Fitting a nanobody to a DivIVA domain-containing protein

The surface covered by this nanobody is a patch of strands, loops and helix where exposed hydrophobic side chains lie among arginines. It belongs to a DivIVA domain-containing protein from Streptosporangiaceae, and the sequence used may be just one domain. Every structure and binding outcome here is a prediction, with no experimental measurement behind it.

Target sequence: MGRKLFDVVFRGYDRRQVDAIWARVDANAITRDEVREVDFDVVVRGYDRHQVHAALADVVKTFEERSEG

Starting nanobody: QVQLQESGGGLVQPGGSLRLSCAASGFTSSINAMGWFRQAPGKEREFVAASDVKRGTTNYADSVKGRFTISTDNAKNTVYLQMNSLNSGDTAVYYCAADVDTGTSDNGGNGINYWGQGTQVTVSS

Computed backbone of the complex, before any changes:
């Protein structure tokens, strides 16, 4: 995983914490409840909070679509 | 609405010192952090220093550690950058940045990043 998914901004979500969650998402090693409960530190030179929020919402939608099927 | 006003830039000899200031105004909530970035001609903007008052941390780029000091005056909502032992590699436009709390009923992780217009620092031999 060498490609950045989110812009780095002056203050945003801790990049290591976000990257760890996405590694688990990509590996199907995370549940919907875990995604809903993520809580990232806000730090200098972190990921854009709006972008991360939008991406988390998309992940939750994929769980909801699968559970209806 | 939120405004960041930089001052203190100018022309200085190698080995000299300058102190940059940035005052924030026009916000209705608290400032979480303030900091400095710089951009030299033909280069990408780079991080210099930040004071994260919400977390109680201070960070410096490796290239300025030991020469630059960031400080704040919370009563004036102002951040300072004391720059010592300046060299030609420090020539750049210096930008102030701030993360301002949104003032909503969110869980405390919210803020909006703002940028100043920049101030020129020129180190000439």
């Amino acid at each position: 995983m060498g490609r950045k998914l989110f812009d780095v901004v002056f203050r945003g979500y801790d990049r290591r914490q976000v990257d760890a969650i996405w590694a688990r998402v990509d590996a199907n090693a995370i549940t919907r409840d875990e995604v809903r409960e993520v809580d990232f530190d806000v730090v200098v030179r972190g990921y854009d909070r709006h972008q991360v929020h939008a991406a988390l919402a998309d992940v939750v939608k994929t769980f909801e679509e699968r559970s209806e099927g | 609405q939120v405004q960041l006003q930089e001052s203190g830039g100018g022309l200085v000899q190698p080995g000299g010192s300058l102190r940059l200031s940035c005052a924030a105004s026009g916000f209705t909530s608290s400032i979480n952090a303030m900091g400095w970035f710089r951009q030299a001609p033909g280069k990408e903007r780079e991080f210099v220093a930040a004071s994260d008052v919400k977390r109680g941390t201070t960070n410096y780029a490796d290239s300025v550690k030991g020469r630059f000091t960031i400080s704040t005056d919370n009563a004036k909502n102002t951040v300072y950058l004391q720059m010592n032992s300046l060299n030609s590699g420090d020539t750049a436009v210096y930008y102030c940045a701030a993360d301002v709390d949104t003032g909503t009923s969110d869980n405390g992780g919210n803020g909006i990043n703002y940028w100043g217009q920049g101030t020129q620092v020129t180190v000439s031999s």

Residues are numbered sequentially along each chain, without an antibody numbering scheme. On the target, F10 lies in a loop beside the strand residue R11, and V42, V43 and V44 form a greasy stretch of strand. R45 and D48 are loop residues leading to a helix that carries R49, H50 and H53.

The nanobody initially surrounds target F10 with A33, F37, A50, A97, D99, N113 and W115. Its F47, A50 and D52 lie against target V44, and both D52 and D99 form salt bridges to target R11. All substitutions are in the nanobody. Each mutant is made from, and compared with, the working design, meaning the best so far.

The first mutant carries D99→T in CDR3, and computed binding goes down. The aspartate rested against target F10 and R11 and paired with the charges of R11 and R49. Threonine is neutral and branches close to the backbone, so either charge or shape could be responsible. The model cannot place this mutant reliably, and D99 stays.

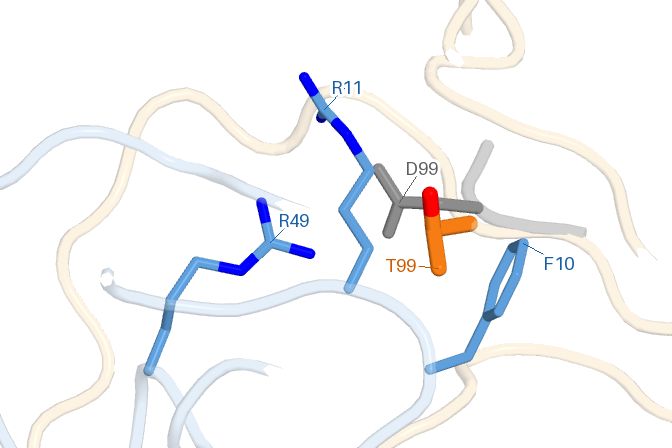
D99→T near target F10, R11 and R49, with the mutant overlaid on the earlier pose, the old side chain gray, the new one orange and target residues blue. In every panel, a dashed line is a polar contact in that particular model; the text counts only contacts that most of the models share.

With N32→W in CDR1 and D99→N together, the modelled interaction gets stronger. N32 only grazed target R11, whereas the broad tryptophan ring covers R11, V42, V43 and V44, plausibly shielding the valines from water. N99 gives up the salt bridges but stays against F10 and R11. The nanobody also shifts: D101 replaces D52 as a charge partner for target R11, N110 hydrogen-bonds to target D48, and N59 meets target R45, while F37 leaves F10 and F47 leaves V44. The two substitutions share the credit, and both enter the working design.

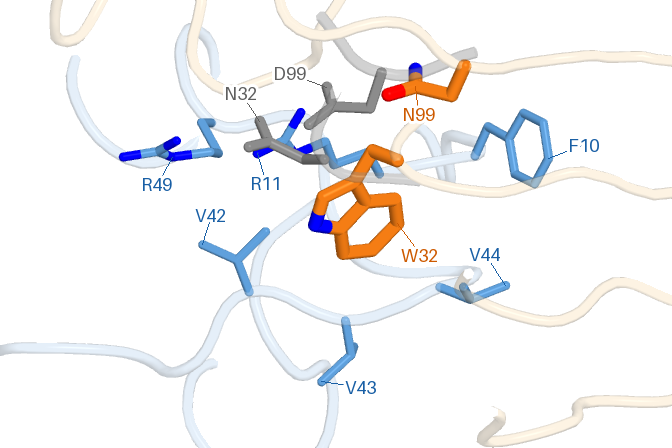
N32→W and D99→N with target F10, R11, V42, V43, V44 and R49.

G109→F in CDR3 leaves computed binding essentially unchanged. Position 109 hydrogen-bonds to target R49 through its backbone, which either residue can do, and the ring finds nothing to pack against. Nanobody Y60 adds a backbone hydrogen bond to target R45 without evident benefit. The glycine is retained.

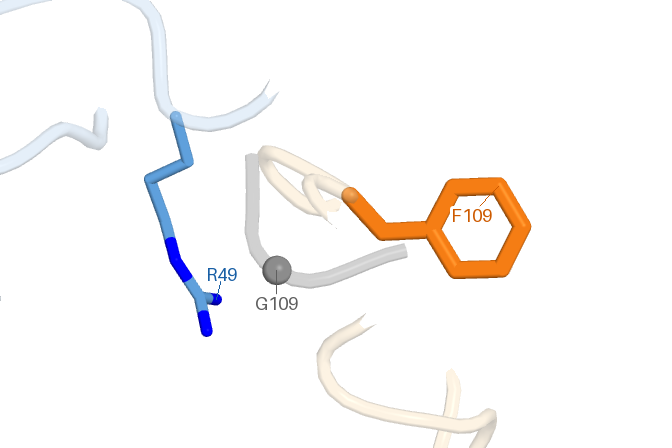
G109→F beside target R49.

The mutant with N59→Y in CDR2 is predicted to bind more tightly. The asparagine lay against target R45; the tyrosine lies on V43 and V44, and the framework residues F37 and F47 regain their contacts with target F10 and V44. An aromatic face probably suits the valines better than a small polar amide can. As the only substitution, Y59 accounts for the gain, and it is carried forward.

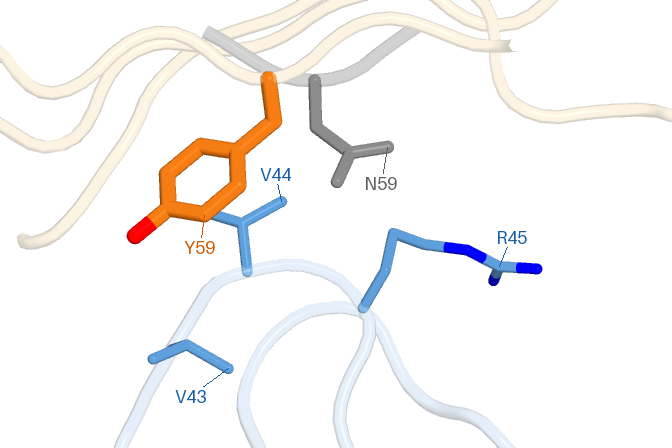
N59→Y with target V43, V44 and R45.

Combining A33→L in CDR1 with N107→S in CDR3 makes the nanobody far less likely to bind, by the model. A33 sat against target F10, while N107 only brushed R49 and H53. Leucine may crowd the space around F10, but no dependable pose emerges to test that idea, and neither change is kept.

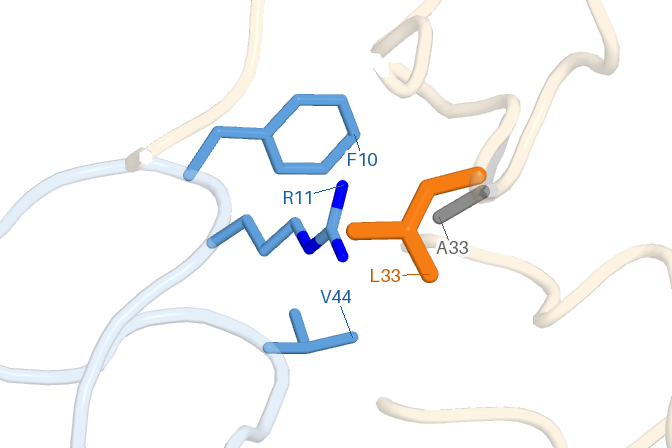
A33→L with target F10, R11 and V44.

For W32→T, Y59→N and N110→Y together, computed binding drops sharply. This mutant removes both aromatic rings from the target's valines. It also replaces the amide of N110, which lay against target V9 and hydrogen-bonded to D48 and the backbone of R49. Any of these losses could matter, and the new arrangement is too uncertain to interpret.

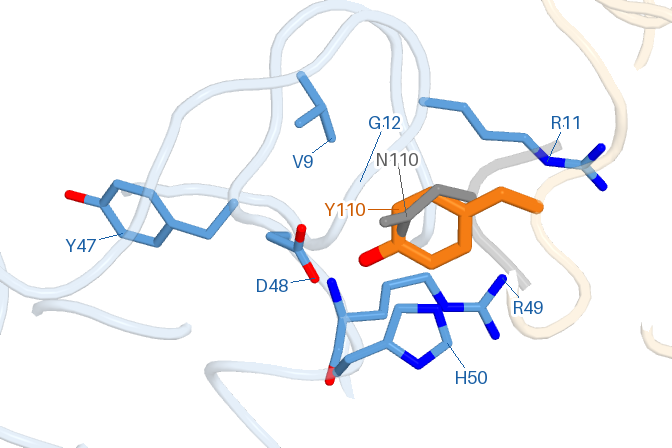
N110→Y overlaid on the earlier pose, with target V9, R11, G12, Y47, D48, R49 and H50.

The CDR3 substitutions N99→S, G108→F and G111→A weaken the modelled interaction. Locally they look attractive: S99 keeps contact with target F10 and hydrogen-bonds to R11, F108 covers R49, H50 and H53, and A111 settles against R11, where the two glycines hardly touched the target. However, nanobody N110 loses its packing on D48 and its bond to the R49 backbone, and N113 leaves F10. Glycines permit backbone bends that other residues resist, so replacing them may reshape the loop. The working design stands.

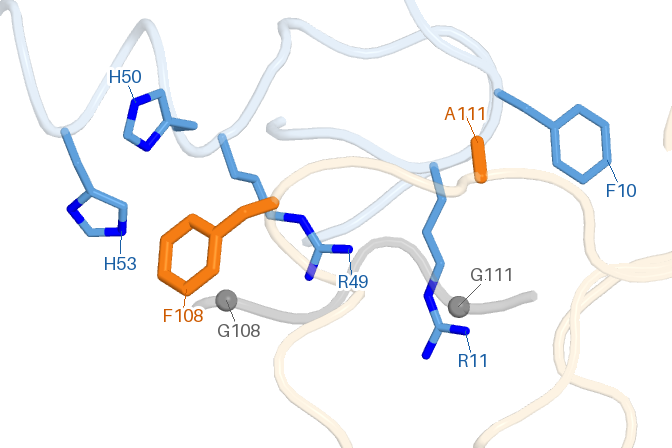
G108→F and G111→A with target F10, R11, R49, H50 and H53, the earlier nanobody overlaid on the new pose.

A mutant bearing G35→N, Y59→M and G109→L is predicted to bind much more weakly. G35, in CDR1, sits at the edge of target F10, where a side chain may not fit, and methionine removes the ring from V43 and V44. Position 109 has already accepted phenylalanine, making it a less likely culprit. No reliable pose is found, and the mutant is dropped.

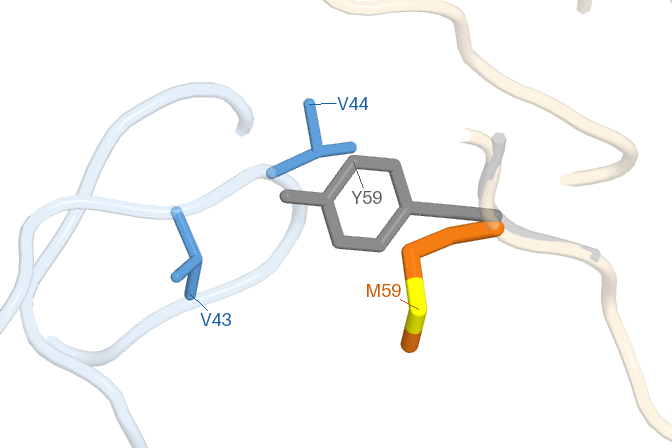
Y59→M overlaid on the earlier pose, with target V43 and V44.

With V100→F, G108→D and G111→A, all in CDR3, the modelled interaction becomes much weaker. All three positions were marginal to the interface. Now the backbone of F100 bonds to target R11, D108 packs and bonds against H50, and A111 makes no lasting contact. Meanwhile nanobody A50 loses target V44, Y59 loses V43, and N110 loses its hydrogen bond to D48. Peripheral gains seem to cost more central contacts, and nothing is adopted.

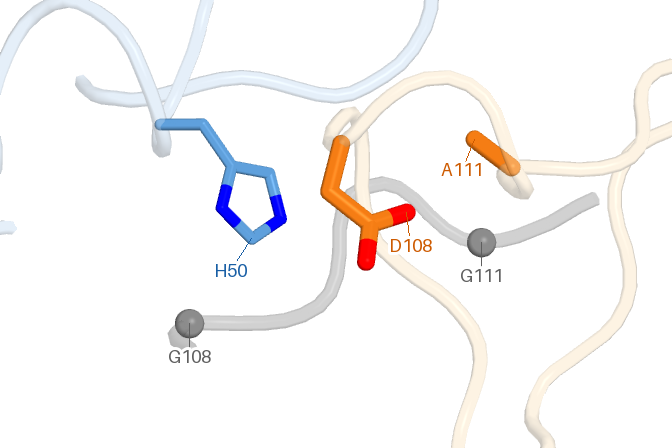
G108→D and G111→A with target H50, the earlier nanobody overlaid on the new pose.

Computed binding also falls with D101→E and N113→L in CDR3. The longer glutamate preserves the salt bridge to target R11, and leucine touches F10 as the asparagine did. The visible damage is at nanobody N110, which separates from D48 and the R49 backbone. Even conservative changes can apparently displace a neighbour in the same loop, so the pair is discarded.

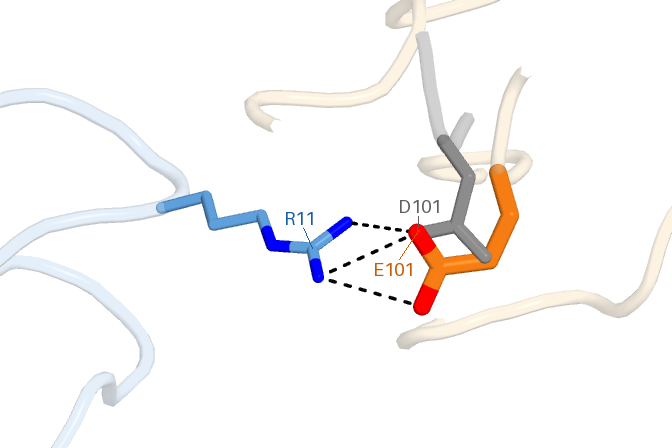
D101→E beside target R11.

G35→P, Y59→L and G111→A together leave the nanobody much less likely to bind, by the model. They restrict the backbone at two glycines bordering target F10 and R11 and remove the tyrosine from V43 and V44. Without a trustworthy pose, the effects cannot be separated, and the working design is unchanged.

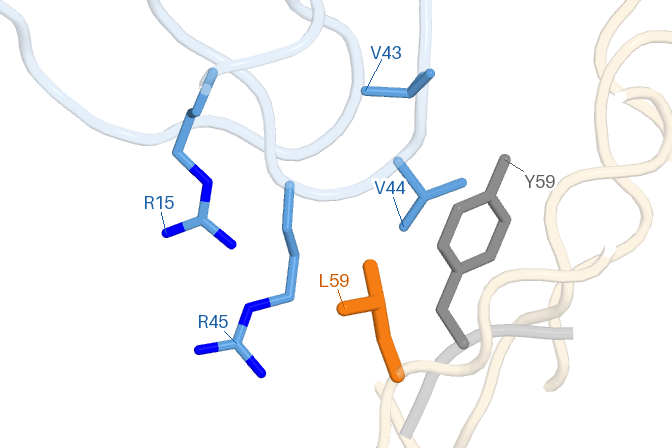
Y59→L with target R15, V43, V44 and R45.

Y59→L on its own lowers computed binding. Leucine touches target V44 and R45 but misses V43, and nanobody F47 loses V44. A new salt bridge from D106 to target R49 does not compensate. Hydrophobicity alone therefore seems insufficient here: the reach and flat shape of tyrosine probably matter, and it stays.

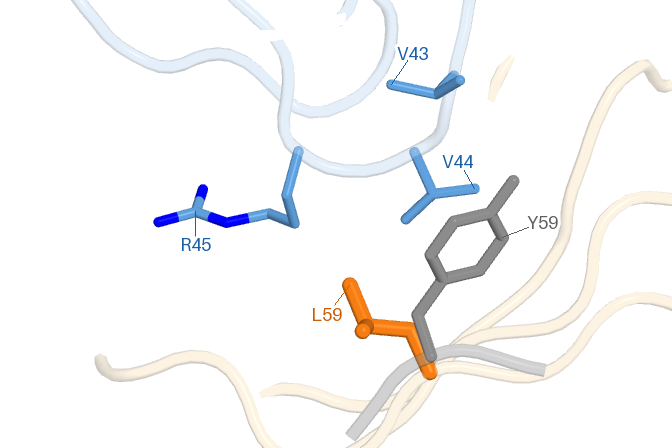
Y59→L as a single substitution, with target V43, V44 and R45.

The mutant with D101→E, G108→F and G111→E is predicted to bind far more weakly. E101 retains the salt bridge to target R11, E111 adds bridges to R11 and R49, and F108 lies across R49, H50 and H53. Yet nanobody Y59 loses V43, G109 loses its backbone bond to R49, and N110 loses its bond to D48. Extra charge pairs on exposed arginines appear to be poor payment for a disturbed fit, and the mutant is set aside.

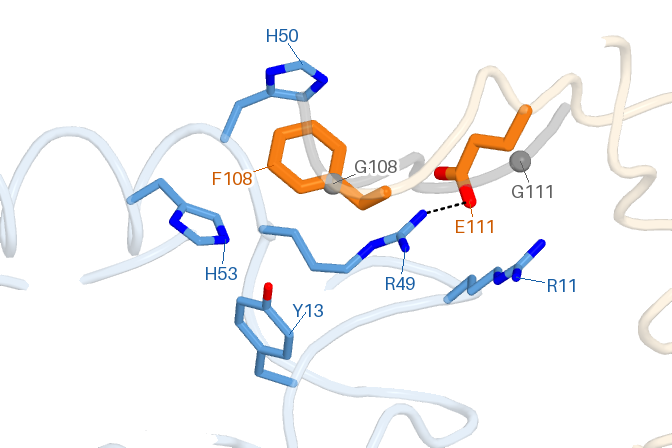
G108→F and G111→E with target R11, Y13, R49, H50 and H53.

With D52→M in CDR2, plus A97→L and V100→S in CDR3, computed binding goes up. D52 has had no steady partner since the nanobody shifted, whereas methionine reaches target V43, putting a flexible nonpolar chain beside the valines. L97 touches F10 as the alanine did, perhaps filling the space better, although N113 loses its packing there. S100, like the valine, only skims R11. Their separate contributions are unknown, and all three join the working design.

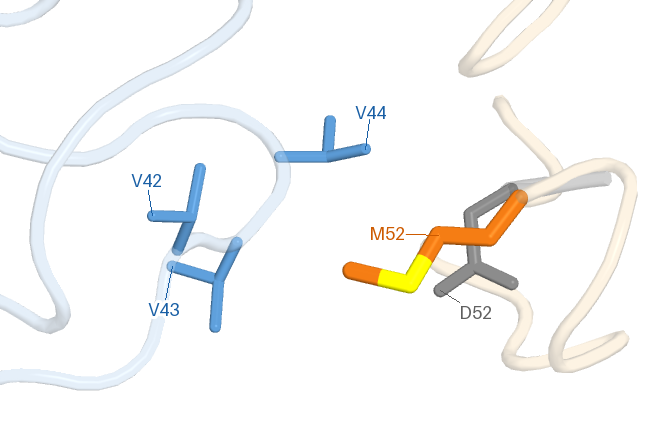
D52→M with target V42, V43 and V44.

Y59→N paired with N110→K weakens the modelled interaction. N59 keeps target V44 but not V43, and nanobody M52 also comes away from V43. K110 forms a salt bridge to target D48, but gives up the asparagine's packing on V9 and its bond to the R49 backbone. The charge pair does not offset the combined losses, so Y59 and N110 remain.

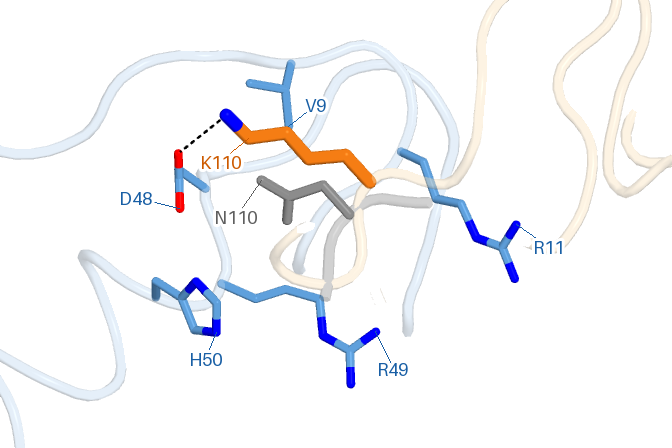
N110→K with target V9, R11, D48, R49 and H50.

Y59→K, G111→P and N113→H together send computed binding steeply down. Lysine brings a charge to the hydrophobic V43 and V44 of an arginine-rich target, and proline constrains CDR3 near R11. N113 was by now only grazing F10. These are possible explanations only, since the model settles on no pose, and the mutant is not kept.

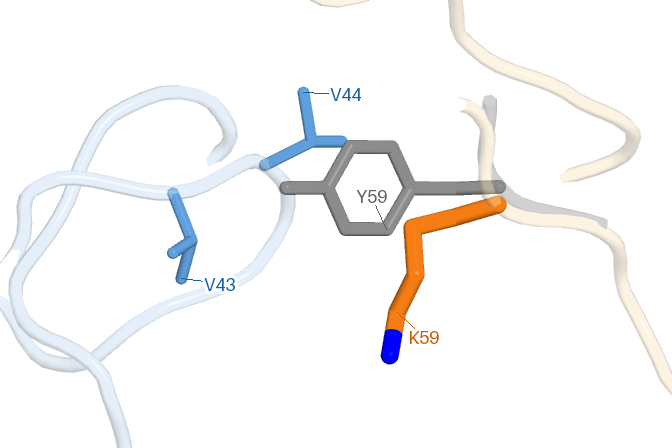
Y59→K overlaid on the earlier pose, with target V43 and V44.

A nanobody carrying W32→E and N107→D is far less likely to bind, by the model. In the working design, W32 spans target F10, R11 and V42 through V44; glutamate touches only R11. D107 loses the backbone hydrogen bond that N107 now makes to R49 and merely brushes H50, while D101 loses its salt bridge to R11. Although M52 gains V44, uncovering the valines is a likely cost, and both substitutions are rejected.

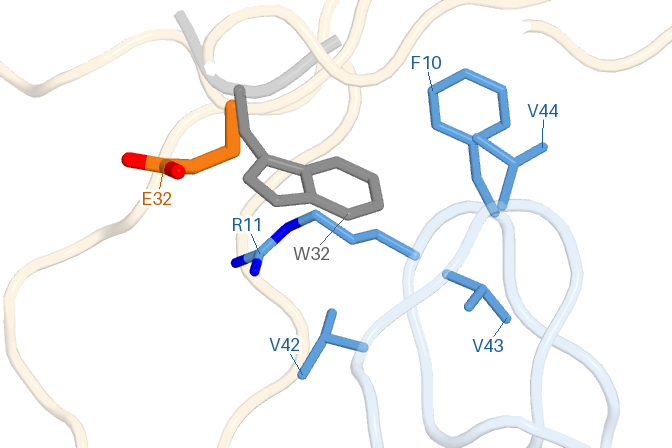
W32→E with target F10, R11, V42, V43 and V44.

M52→D, N99→D and G108→D make the modelled interaction much weaker. D52 abandons target V43, D99 exchanges a hydrogen bond with R11 for a salt bridge, and D108 scarcely reaches R49. Nanobody N110 loses V9 and its bonds to D48 and the R49 backbone. Again, adding acids near a basic surface fails to make up for lost fit, and the working design holds.

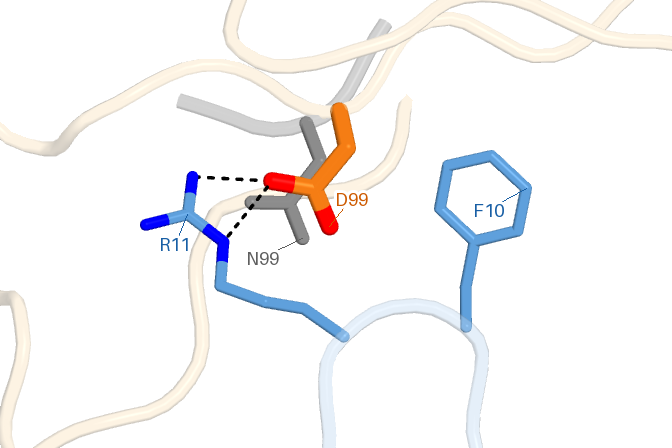
N99→D with target F10 and R11.

With W32→M and A33→M in CDR1, the nanobody is predicted to bind much more weakly. M32 retains only target R11. M33 extends from F10 to R11, V43 and V44, occupying some of the tryptophan's former ground, but neither methionine reaches V42, and M52 loses V43. Two flexible chains appear unable to replace a rigid ring with a small neighbour, so W32 and A33 stay.

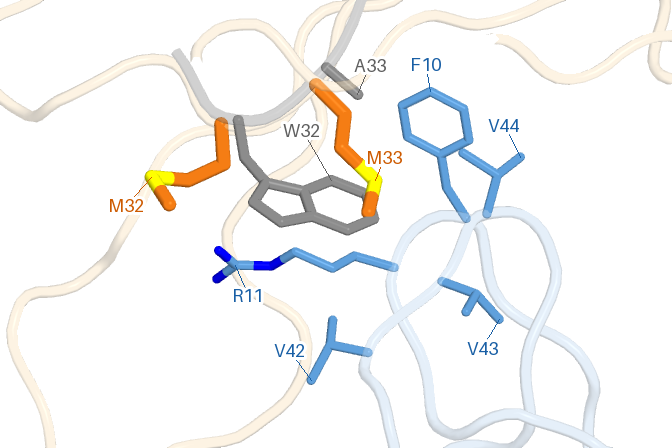
W32→M and A33→M with target F10, R11, V42, V43 and V44.

The best design overall thus carries N32→W, D52→M, N59→Y, A97→L, D99→N and V100→S. It is predicted to bind far more tightly than the starting nanobody, though confidence in its modelled interface is only moderate.

Final nanobody: QVQLQESGGGLVQPGGSLRLSCAASGFTSSIWAMGWFRQAPGKEREFVAASMVKRGTTYYADSVKGRFTISTDNAKNTVYLQMNSLNSGDTAVYYCLANSDTGTSDNGGNGINYWGQGTQVTVSS

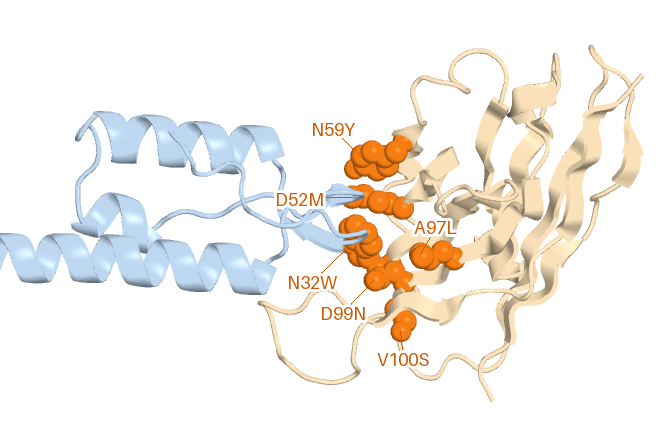
The final complex, with the target pale blue, the nanobody pale orange and side chains that differ from the start as orange spheres.

For this target, the predictions favor covering F10 and V42 through V44 with well-fitted hydrophobic side chains. Nanobody W32 and Y59 supply broad rings over the valines, helped by M52, F47 and A50, while A33, F37, A50 and L97 enclose F10. Only Y59 has its benefit shown by single substitutions. The polar edge is best served by precise partners: N99 and D101 for target R11, N110 for D48 and the R49 backbone, and the backbones of N107 and G109 for R49.

The predictions argue against exchanging either ring for a smaller or charged residue, or piling acids onto the arginines. They also favor leaving A33, G35, G108 and G111 small, although these positions were changed only in combination. A new contact is seldom worth having in these models if it pulls the nanobody off target V43 or pulls N110 away from target D48.